Heavy-chain swaps and one face of a cystatin-domain protein

The surface that this binder covers is a patch of strand and nearby loop on a cystatin domain-containing protein from an unclassified Novosphingobium. Its character is mixed: small nonpolar residues lie among several arginines and a lysine, with two glutamates at hand. The binder is an antibody Fv, a paired heavy (H:) and light (L:) variable domain. Every structure and every effect on binding described here is a model's reasonable guess, not a measurement.

Target sequence: MRKVIMAIGLALAPPLTAQSVVGGWSEVPGPALASEVGPAARYAVAHLPKPHGKLKTIVGAERQVVAGMNYRMLLVLSDGKRWRVQVWKKLDGTMQLTHFKRVK

Starting design, heavy then light chain: VH: EVQLVESGGGLVQPGGSLRLSCAASGFTLSSYYIHWVRQAPGKGLEWVARILPVFGSTRYADSVKGRFTISADTSKNTAYLQMNSLRAEDTAVYYCAKIEEDYLGGITAVWGQGTLVTVSS VL: DIQMTQSPSSLSASVGDRVTITCRASQDLSFKGKNLLAWYQQKPGKAPKLLIYWADTLESGVPSRFSGSGSGTDFTLTISSLQPEDFATYYCQQGYSASFTFGQGTKVEIK

A model of the two together, with the target as the first chain:
Amino acid sequence: MRKVIMAIGLALAPPLTAQSVVGGWSEVPGPALASEVGPAARYAVAHLPKPHGKLKTIVGAERQVVAGMNYRMLLVLSDGKRWRVQVWKKLDGTMQLTHFKRVK
Amino acid sequence: EVQLVESGGGLVQPGGSLRLSCAASGFTLSSYYIHWVRQAPGKGLEWVARILPVFGSTRYADSVKGRFTISADTSKNTAYLQMNSLRAEDTAVYYCAKIEEDYLGGITAVWGQGTLVTVSS
Amino acid sequence: DIQMTQSPSSLSASVGDRVTITCRASQDLSFKGKNLLAWYQQKPGKAPKLLIYWADTLESGVPSRFSGSGSGTDFTLTISSLQPEDFATYYCQQGYSASFTFGQGTKVEIK
Repeated sequence: MRKVIMAIGLALAPPLTAQSVVGGWSEVPGPALASEVGPAARYAVAHLPKPHGKLKTIVGAERQVVAGMNYRMLLVLSDGKRWRVQVWKKLDGTMQLTHFKRVK
Repeated sequence: EVQLVESGGGLVQPGGSLRLSCAASGFTLSSYYIHWVRQAPGKGLEWVARILPVFGSTRYADSVKGRFTISADTSKNTAYLQMNSLRAEDTAVYYCAKIEEDYLGGITAVWGQGTLVTVSS
Repeated sequence: DIQMTQSPSSLSASVGDRVTITCRASQDLSFKGKNLLAWYQQKPGKAPKLLIYWADTLESGVPSRFSGSGSGTDFTLTISSLQPEDFATYYCQQGYSASFTFGQGTKVEIK
């Protein structure tokens, strides 16, 4: 099981059957949202401008291989507000909120 | 107040093309899953495709993969279904529908009135 | 894909009758304590209308004579006392996968 070790710039889907374009976005499957995207979603919500609700739902997400991983997510918070956010999970495991926008 | 209105249906020959539109009002389409569901005359409902416009994430039924393309223009608050290589079996009323995320899962609570596509020689 | 099988395909009933329609999924539809199954009503020439979501939860504005039950793979829609406006076709739908599927429909006709 070597999927995590594959070369930077190759799209990685489990199993390794398709190659995303280097720097392309691919959808995170619904069953994987909580486990794969949950930490980045919680990080994003913790860094949004206050006041805001708590994370309620990850509506959908995409991932992009970079130096680390970019996640872009559509979130619904407990106050019903919807946010488009992007988090960079760096190679060292730290995160940065790189984009956020309240959406309707 | 929330509405979806389909348009662009008509008569087309087999092998032809048609583009359907789904105009949204009362909400901003970009942050919601939008679906196309079709119904052949006298038959049941068949899911066709969906998009999340903010990211352009798409899914298609096997019966239409490679022939149909779902898209959205967020500046016009409109989703589209481009239908190519049409077959007689694609004859149906085409509905667009919006997901309500509060329902967890893909449950469609808002439907348009439908637009008829007839594929016939 | 998840196959959805409804029974019966059609039925005839009188006003006031209790009507039961069943739906079977080819796999378990439970997720996070909810059954991701919806019921729709469709009248001729109209778009489908949501009646029930999460298998047993009534959509706002839907009369209380409609109810849903079941879990896992087996689900039931019940109309406790059929009214003239209830003559329609009813569909179940799984919302578990990104690729929805519908039952083939059950037509409820006036006897």

Residues are numbered sequentially along each chain, and a residue without a prefix belongs to the target. In the starting model the heavy chain does nearly all the work. In its first loop, H:T28 lies against K104, H:S31 contacts L74 and V103 and hydrogen-bonds to R82 and to the backbone of K104, H:Y32 covers R82, and H:Y33 packs against V59 while hydrogen-bonding to its backbone. In the second loop, H:L52 meets L74, H:V54 meets R84, and H:F55 rests among E62, R72, M73 and R84. H:S57 hydrogen-bonds to E62, and H:R50 and H:R59 both form salt bridges with E27. This design is the first incumbent.

Once H:Y33→N/V54→F/S57→T is introduced, the binder is predicted to become a much weaker one, and the incumbent stays. The three residues had covered V59, R84 and E62 respectively, but the model no longer places the variant reliably, so no new contacts can be read. One likely contributor is asparagine, too short to cover V59 as tyrosine does, though the swaps are not separated.

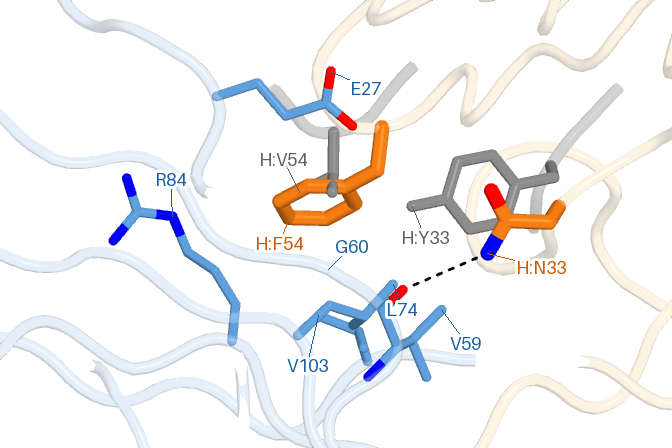
Close-up of H:Y33→N and H:V54→F near V59, G60 and R84, with the old side chains gray, the new ones orange and the target blue. In every panel, a dashed line is a polar contact in that particular model; the description keeps to bonds found in a majority of the models.

With H:F55→Y/E101→F applied, binding to the target is presumably much reduced, and the incumbent is kept. H:F55 sits among E62, R72, M73 and R84, whereas H:E101, in the third loop, only grazes V59. The variant again lacks a dependable placement. Tyrosine keeps the ring but adds a polar hydroxyl, which may suit this packed position poorly; the share owed to H:E101→F is unknown.

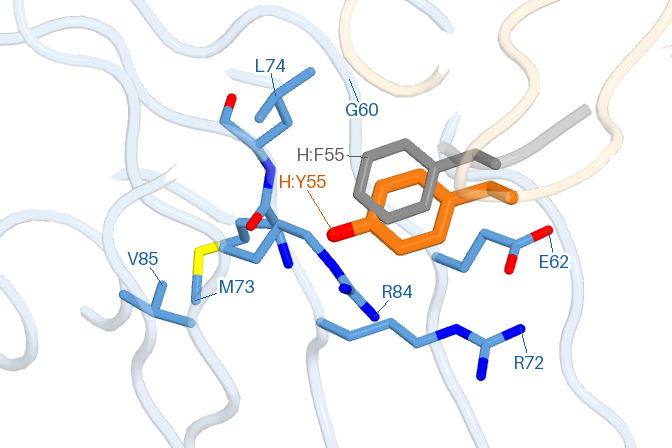
Close-up of H:F55→Y, with E62, R72, M73 and R84 among the target residues drawn.

Predicted effect on affinity of H:S31→F/Y32→L: strongly detrimental. The incumbent does not change. H:S31 had combined packing on L74 and V103 with hydrogen bonds to R82 and K104, and H:Y32 had covered R82. No trustworthy arrangement replaces these contacts. Phenylalanine is far bulkier than serine and cannot hydrogen-bond through its side chain, a plausible reason for the loss.

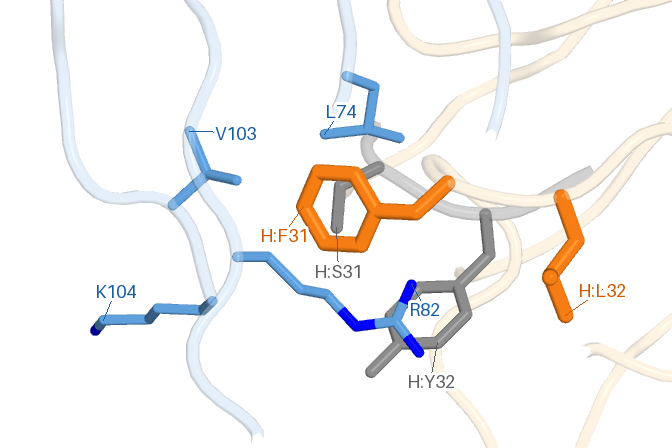
Close-up of H:S31→F and H:Y32→L beside L74, R82, V103 and K104.

Once H:F55→H/E101→K is introduced, the binder becomes, by prediction, a much weaker one, and the incumbent remains. The same two positions are involved as in the tyrosine variant, and once more the model cannot settle the complex. Histidine is aromatic but smaller and more polar than phenylalanine, so it probably packs less well among E62, R72, M73 and R84. The lysine at H:101 may also matter.

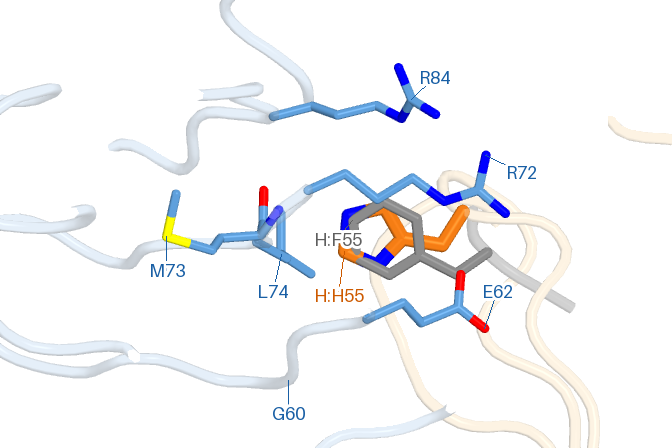
Close-up of H:F55→H, with E62, R72, M73 and R84 among the target residues drawn.

With H:S31→N/F55→I/T58→P applied, binding is presumably much reduced, so the incumbent holds. Two of the swaps alter major contact residues; H:T58 has no steady contact with the target. The resulting placement is too uncertain to interpret. Isoleucine is nonpolar but lacks the flat ring of H:F55, which may be part of the cost, though three simultaneous swaps prevent a firm assignment.

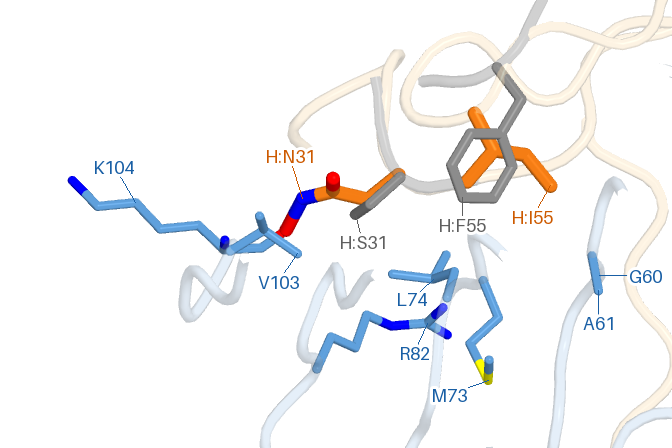
Close-up of H:S31→N and H:F55→I, with M73, L74, R82 and K104 among the target residues drawn.

Predicted effect on affinity of H:T28→S/L:F31→E: beneficial. This variant becomes the incumbent. H:S28 touches K104 more lightly than threonine did, and L:E31, in the first light-chain loop, merely brushes P31, where phenylalanine had no steady contact. The whole pose also shifts. These small local changes do not explain the gain, and neither swap can be credited alone.

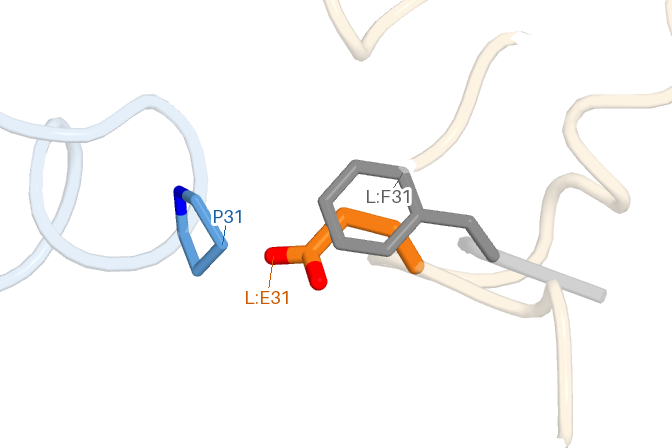
Close-up of L:F31→E beside P31.

Once H:Y33→R/R59→S is introduced, the binder is expected to become a weaker one, and the incumbent stays. H:R33 retains both the packing on V59 and the hydrogen bond to its backbone. H:S59, by contrast, has no steady contact, so the salt bridge with E27 disappears. Losing that pairing of opposite charges is the likeliest reason, although the pose also moves and H:S31 loses a hydrogen bond to R82.

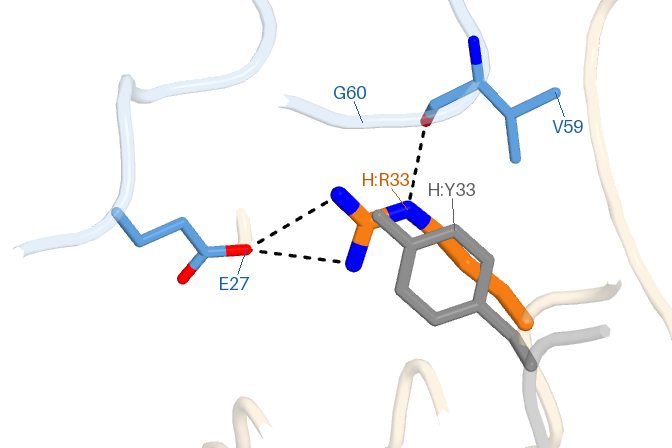
Close-up of H:Y33→R near E27, V59 and G60.

With H:S28→D/S31→N applied, binding is presumably much reduced, and the incumbent is retained. Aspartate might be expected to attract K104, yet it makes no steady contact there. H:N31 keeps its backbone hydrogen bond to R82 and gains one to R84, but loses its packing on L74 and its bond to the backbone of K104. The pose shifts, perhaps because asparagine is larger than serine.

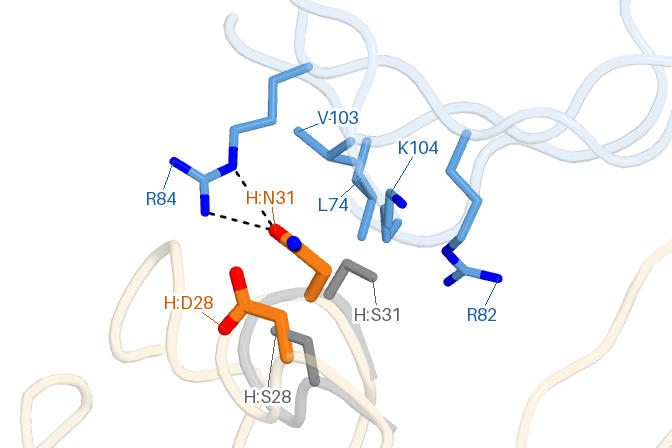
Close-up of H:S28→D and H:S31→N beside L74, R82, R84, V103 and K104.

Predicted effect on affinity of H:D102→L/Y103→R: beneficial. The variant is the new incumbent. Both residues lie in the third heavy loop. H:D102 had only grazed T57, and H:L102 makes no steady contact; H:R103 now packs on G30, where tyrosine had none. That added contact may help, but the pose shifts again and the two swaps arrive together.

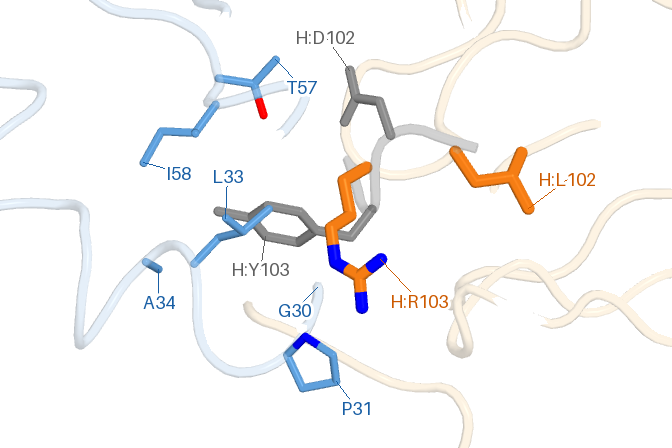
Close-up of H:D102→L and H:Y103→R, with G30, P31 and T57 among the target residues drawn.

Once H:I107→E/T108→L is introduced, the binder is predicted to become a much weaker one, and the incumbent is unchanged. Neither position touches the target steadily before or after. The visible damage is elsewhere: H:E100 loses a salt bridge with R82, and H:R103 leaves G30. The lost charge pairing may contribute, but how the swaps cause it is not clear from the contacts.

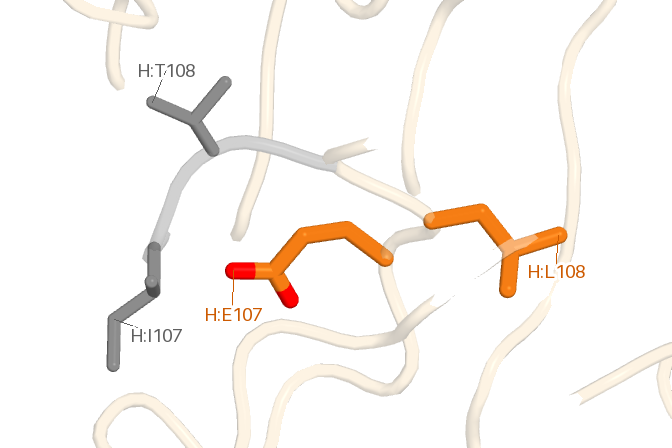
Close-up of H:I107→E and H:T108→L, the old binder laid onto the new pose, with no target residue near enough to be drawn.

With H:S30→E/Y32→R/L52→F applied, binding is presumably enhanced, and this variant becomes the incumbent. H:F52 packs on V59 and G60 as well as L74, the only one of the three that leucine had reached. H:R32 stays against R82 despite the like charge and hydrogen-bonds to the backbone of K104; H:E30 just reaches V103. The broader nonpolar contact of phenylalanine may outweigh the loss of the H:S57 bond to E62, but the swaps are not isolated.

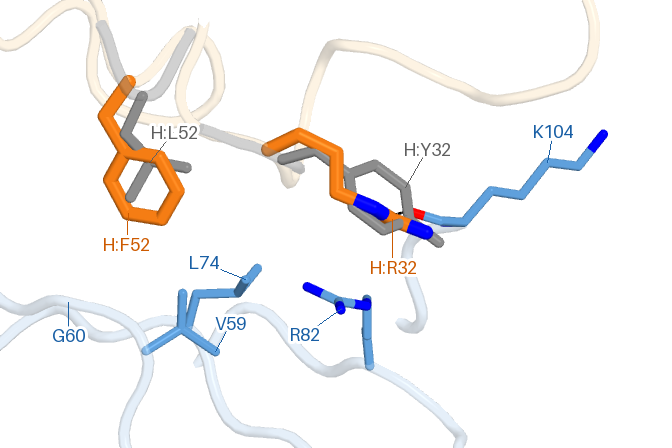
Close-up of H:Y32→R and H:L52→F beside V59, G60, L74, R82 and K104.

Predicted effect on affinity of H:R50→K/L:Y96→R: none expected. The incumbent stays. H:K50 preserves the salt bridge with E27, as its positive charge would suggest, and residue L:96 only skims P31 in either form. Several contacts rearrange elsewhere, with H:S57 regaining its bond to E62 while H:R103 leaves G30.

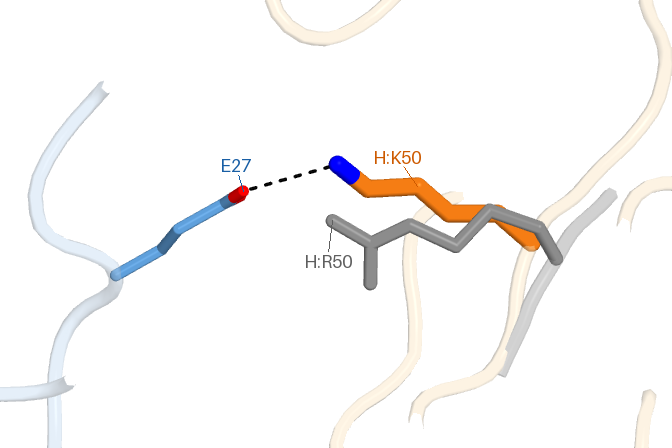
Close-up of H:R50→K beside E27.

Once H:S31→M/R103→I is introduced, the binder is expected to become a much weaker one, and the incumbent remains. H:S31 had held L74, R82 and K104, and H:R103 had packed on G30; the model offers no reliable replacement for either set. Methionine is much larger than serine, a probable difficulty at H:31, but isoleucine may share the blame.

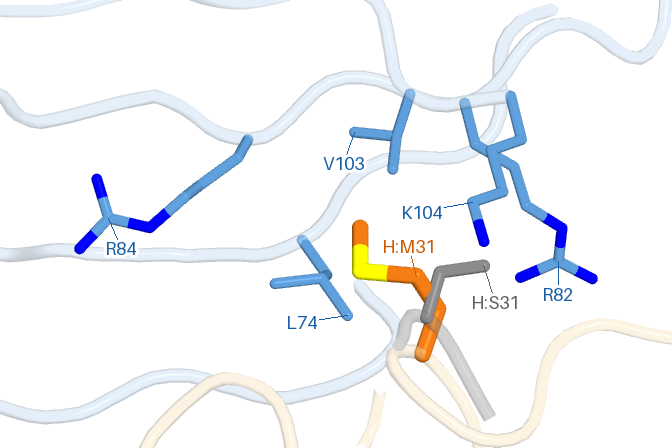
Close-up of H:S31→M beside L74, R82, R84, V103 and K104.

With H:E30→L/R32→W applied, binding is presumably much reduced, so the incumbent is kept. H:L30 gains packing on V103, and H:W32 still covers R82. What disappears is the hydrogen bond from residue H:32 to the backbone of K104. That loss may weigh against the variant, though it hardly seems enough to explain so large a drop.

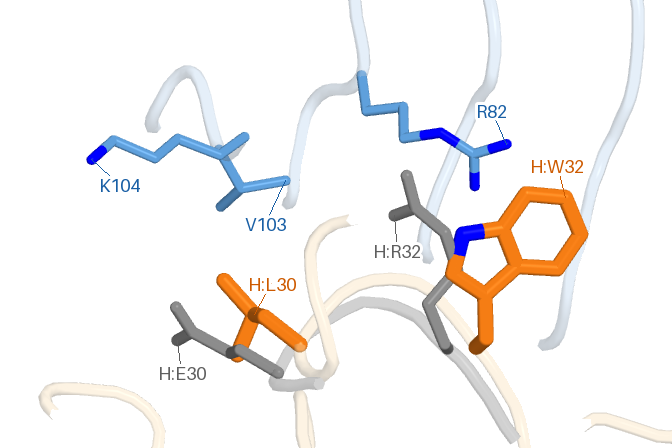
Close-up of H:E30→L and H:R32→W beside R82, V103 and K104.

Predicted effect on affinity of H:F52→L/R103→Y/L104→V: none expected. The incumbent is unchanged. H:L52 keeps L74 but gives up V59 and G60; H:Y103 trades packing on G30 for faint touches on L33, T57 and I58; and H:V104, shorter than leucine, loses T57 and V59. H:F55 gains L74, which may offset part of this.

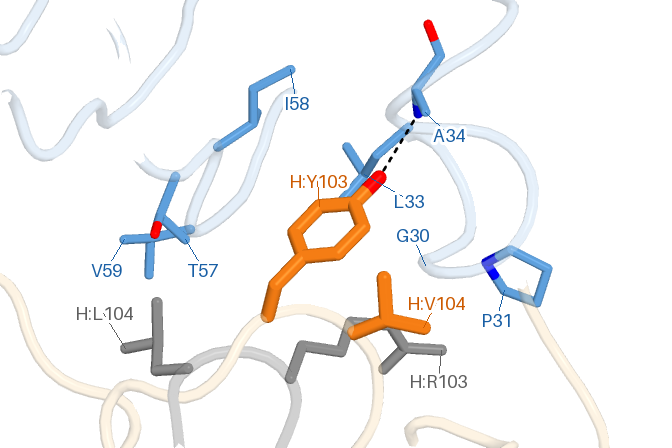
Close-up of H:F52→L, H:R103→Y and H:L104→V, with G30, T57, I58 and V59 among the target residues drawn.

The overall best is therefore the variant that introduced H:S30→E/Y32→R/L52→F, which also carries H:T28→S, L:F31→E and H:D102→L/Y103→R. It is predicted to bind far better than the starting design.

Best design, heavy then light chain: VH: EVQLVESGGGLVQPGGSLRLSCAASGFSLESRYIHWVRQAPGKGLEWVARIFPVFGSTRYADSVKGRFTISADTSKNTAYLQMNSLRAEDTAVYYCAKIEELRLGGITAVWGQGTLVTVSS VL: DIQMTQSPSSLSASVGDRVTITCRASQDLSEKGKNLLAWYQQKPGKAPKLLIYWADTLESGVPSRFSGSGSGTDFTLTISSLQPEDFATYYCQQGYSASFTFGQGTKVEIK

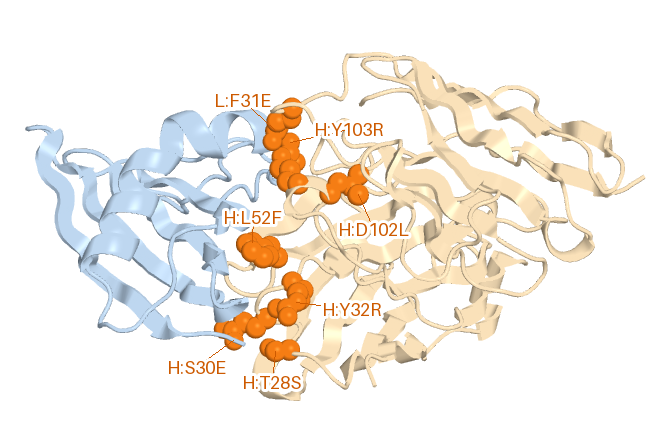
The whole final complex, target pale blue and binder pale orange, with the side chains that differ from the start as orange spheres.

What the predictions favor is a heavy chain that meets each part of this surface with matching chemistry. At H:31 they favor a small serine against L74, R82 and K104; phenylalanine, asparagine and methionine all accompany large losses. At H:55 they favor phenylalanine among E62, R72, M73 and R84, since tyrosine, histidine and isoleucine fare badly, though always alongside other swaps. E27 asks for positive charge: lysine appears to serve as well as arginine at H:50, while losing the charge at H:59 probably costs affinity. Near V59, G60 and L74, a broad nonpolar side chain at H:52 looks useful, but leucine remains tolerable in company. At H:33, tyrosine is the safest choice; arginine can keep its contacts with V59. Arginine at H:32 and H:103 belongs to improved variants, without proof that either is essential. The third heavy loop also needs care away from the contacts, because the paired swaps at H:107 and H:108 are predicted to be costly without touching the target.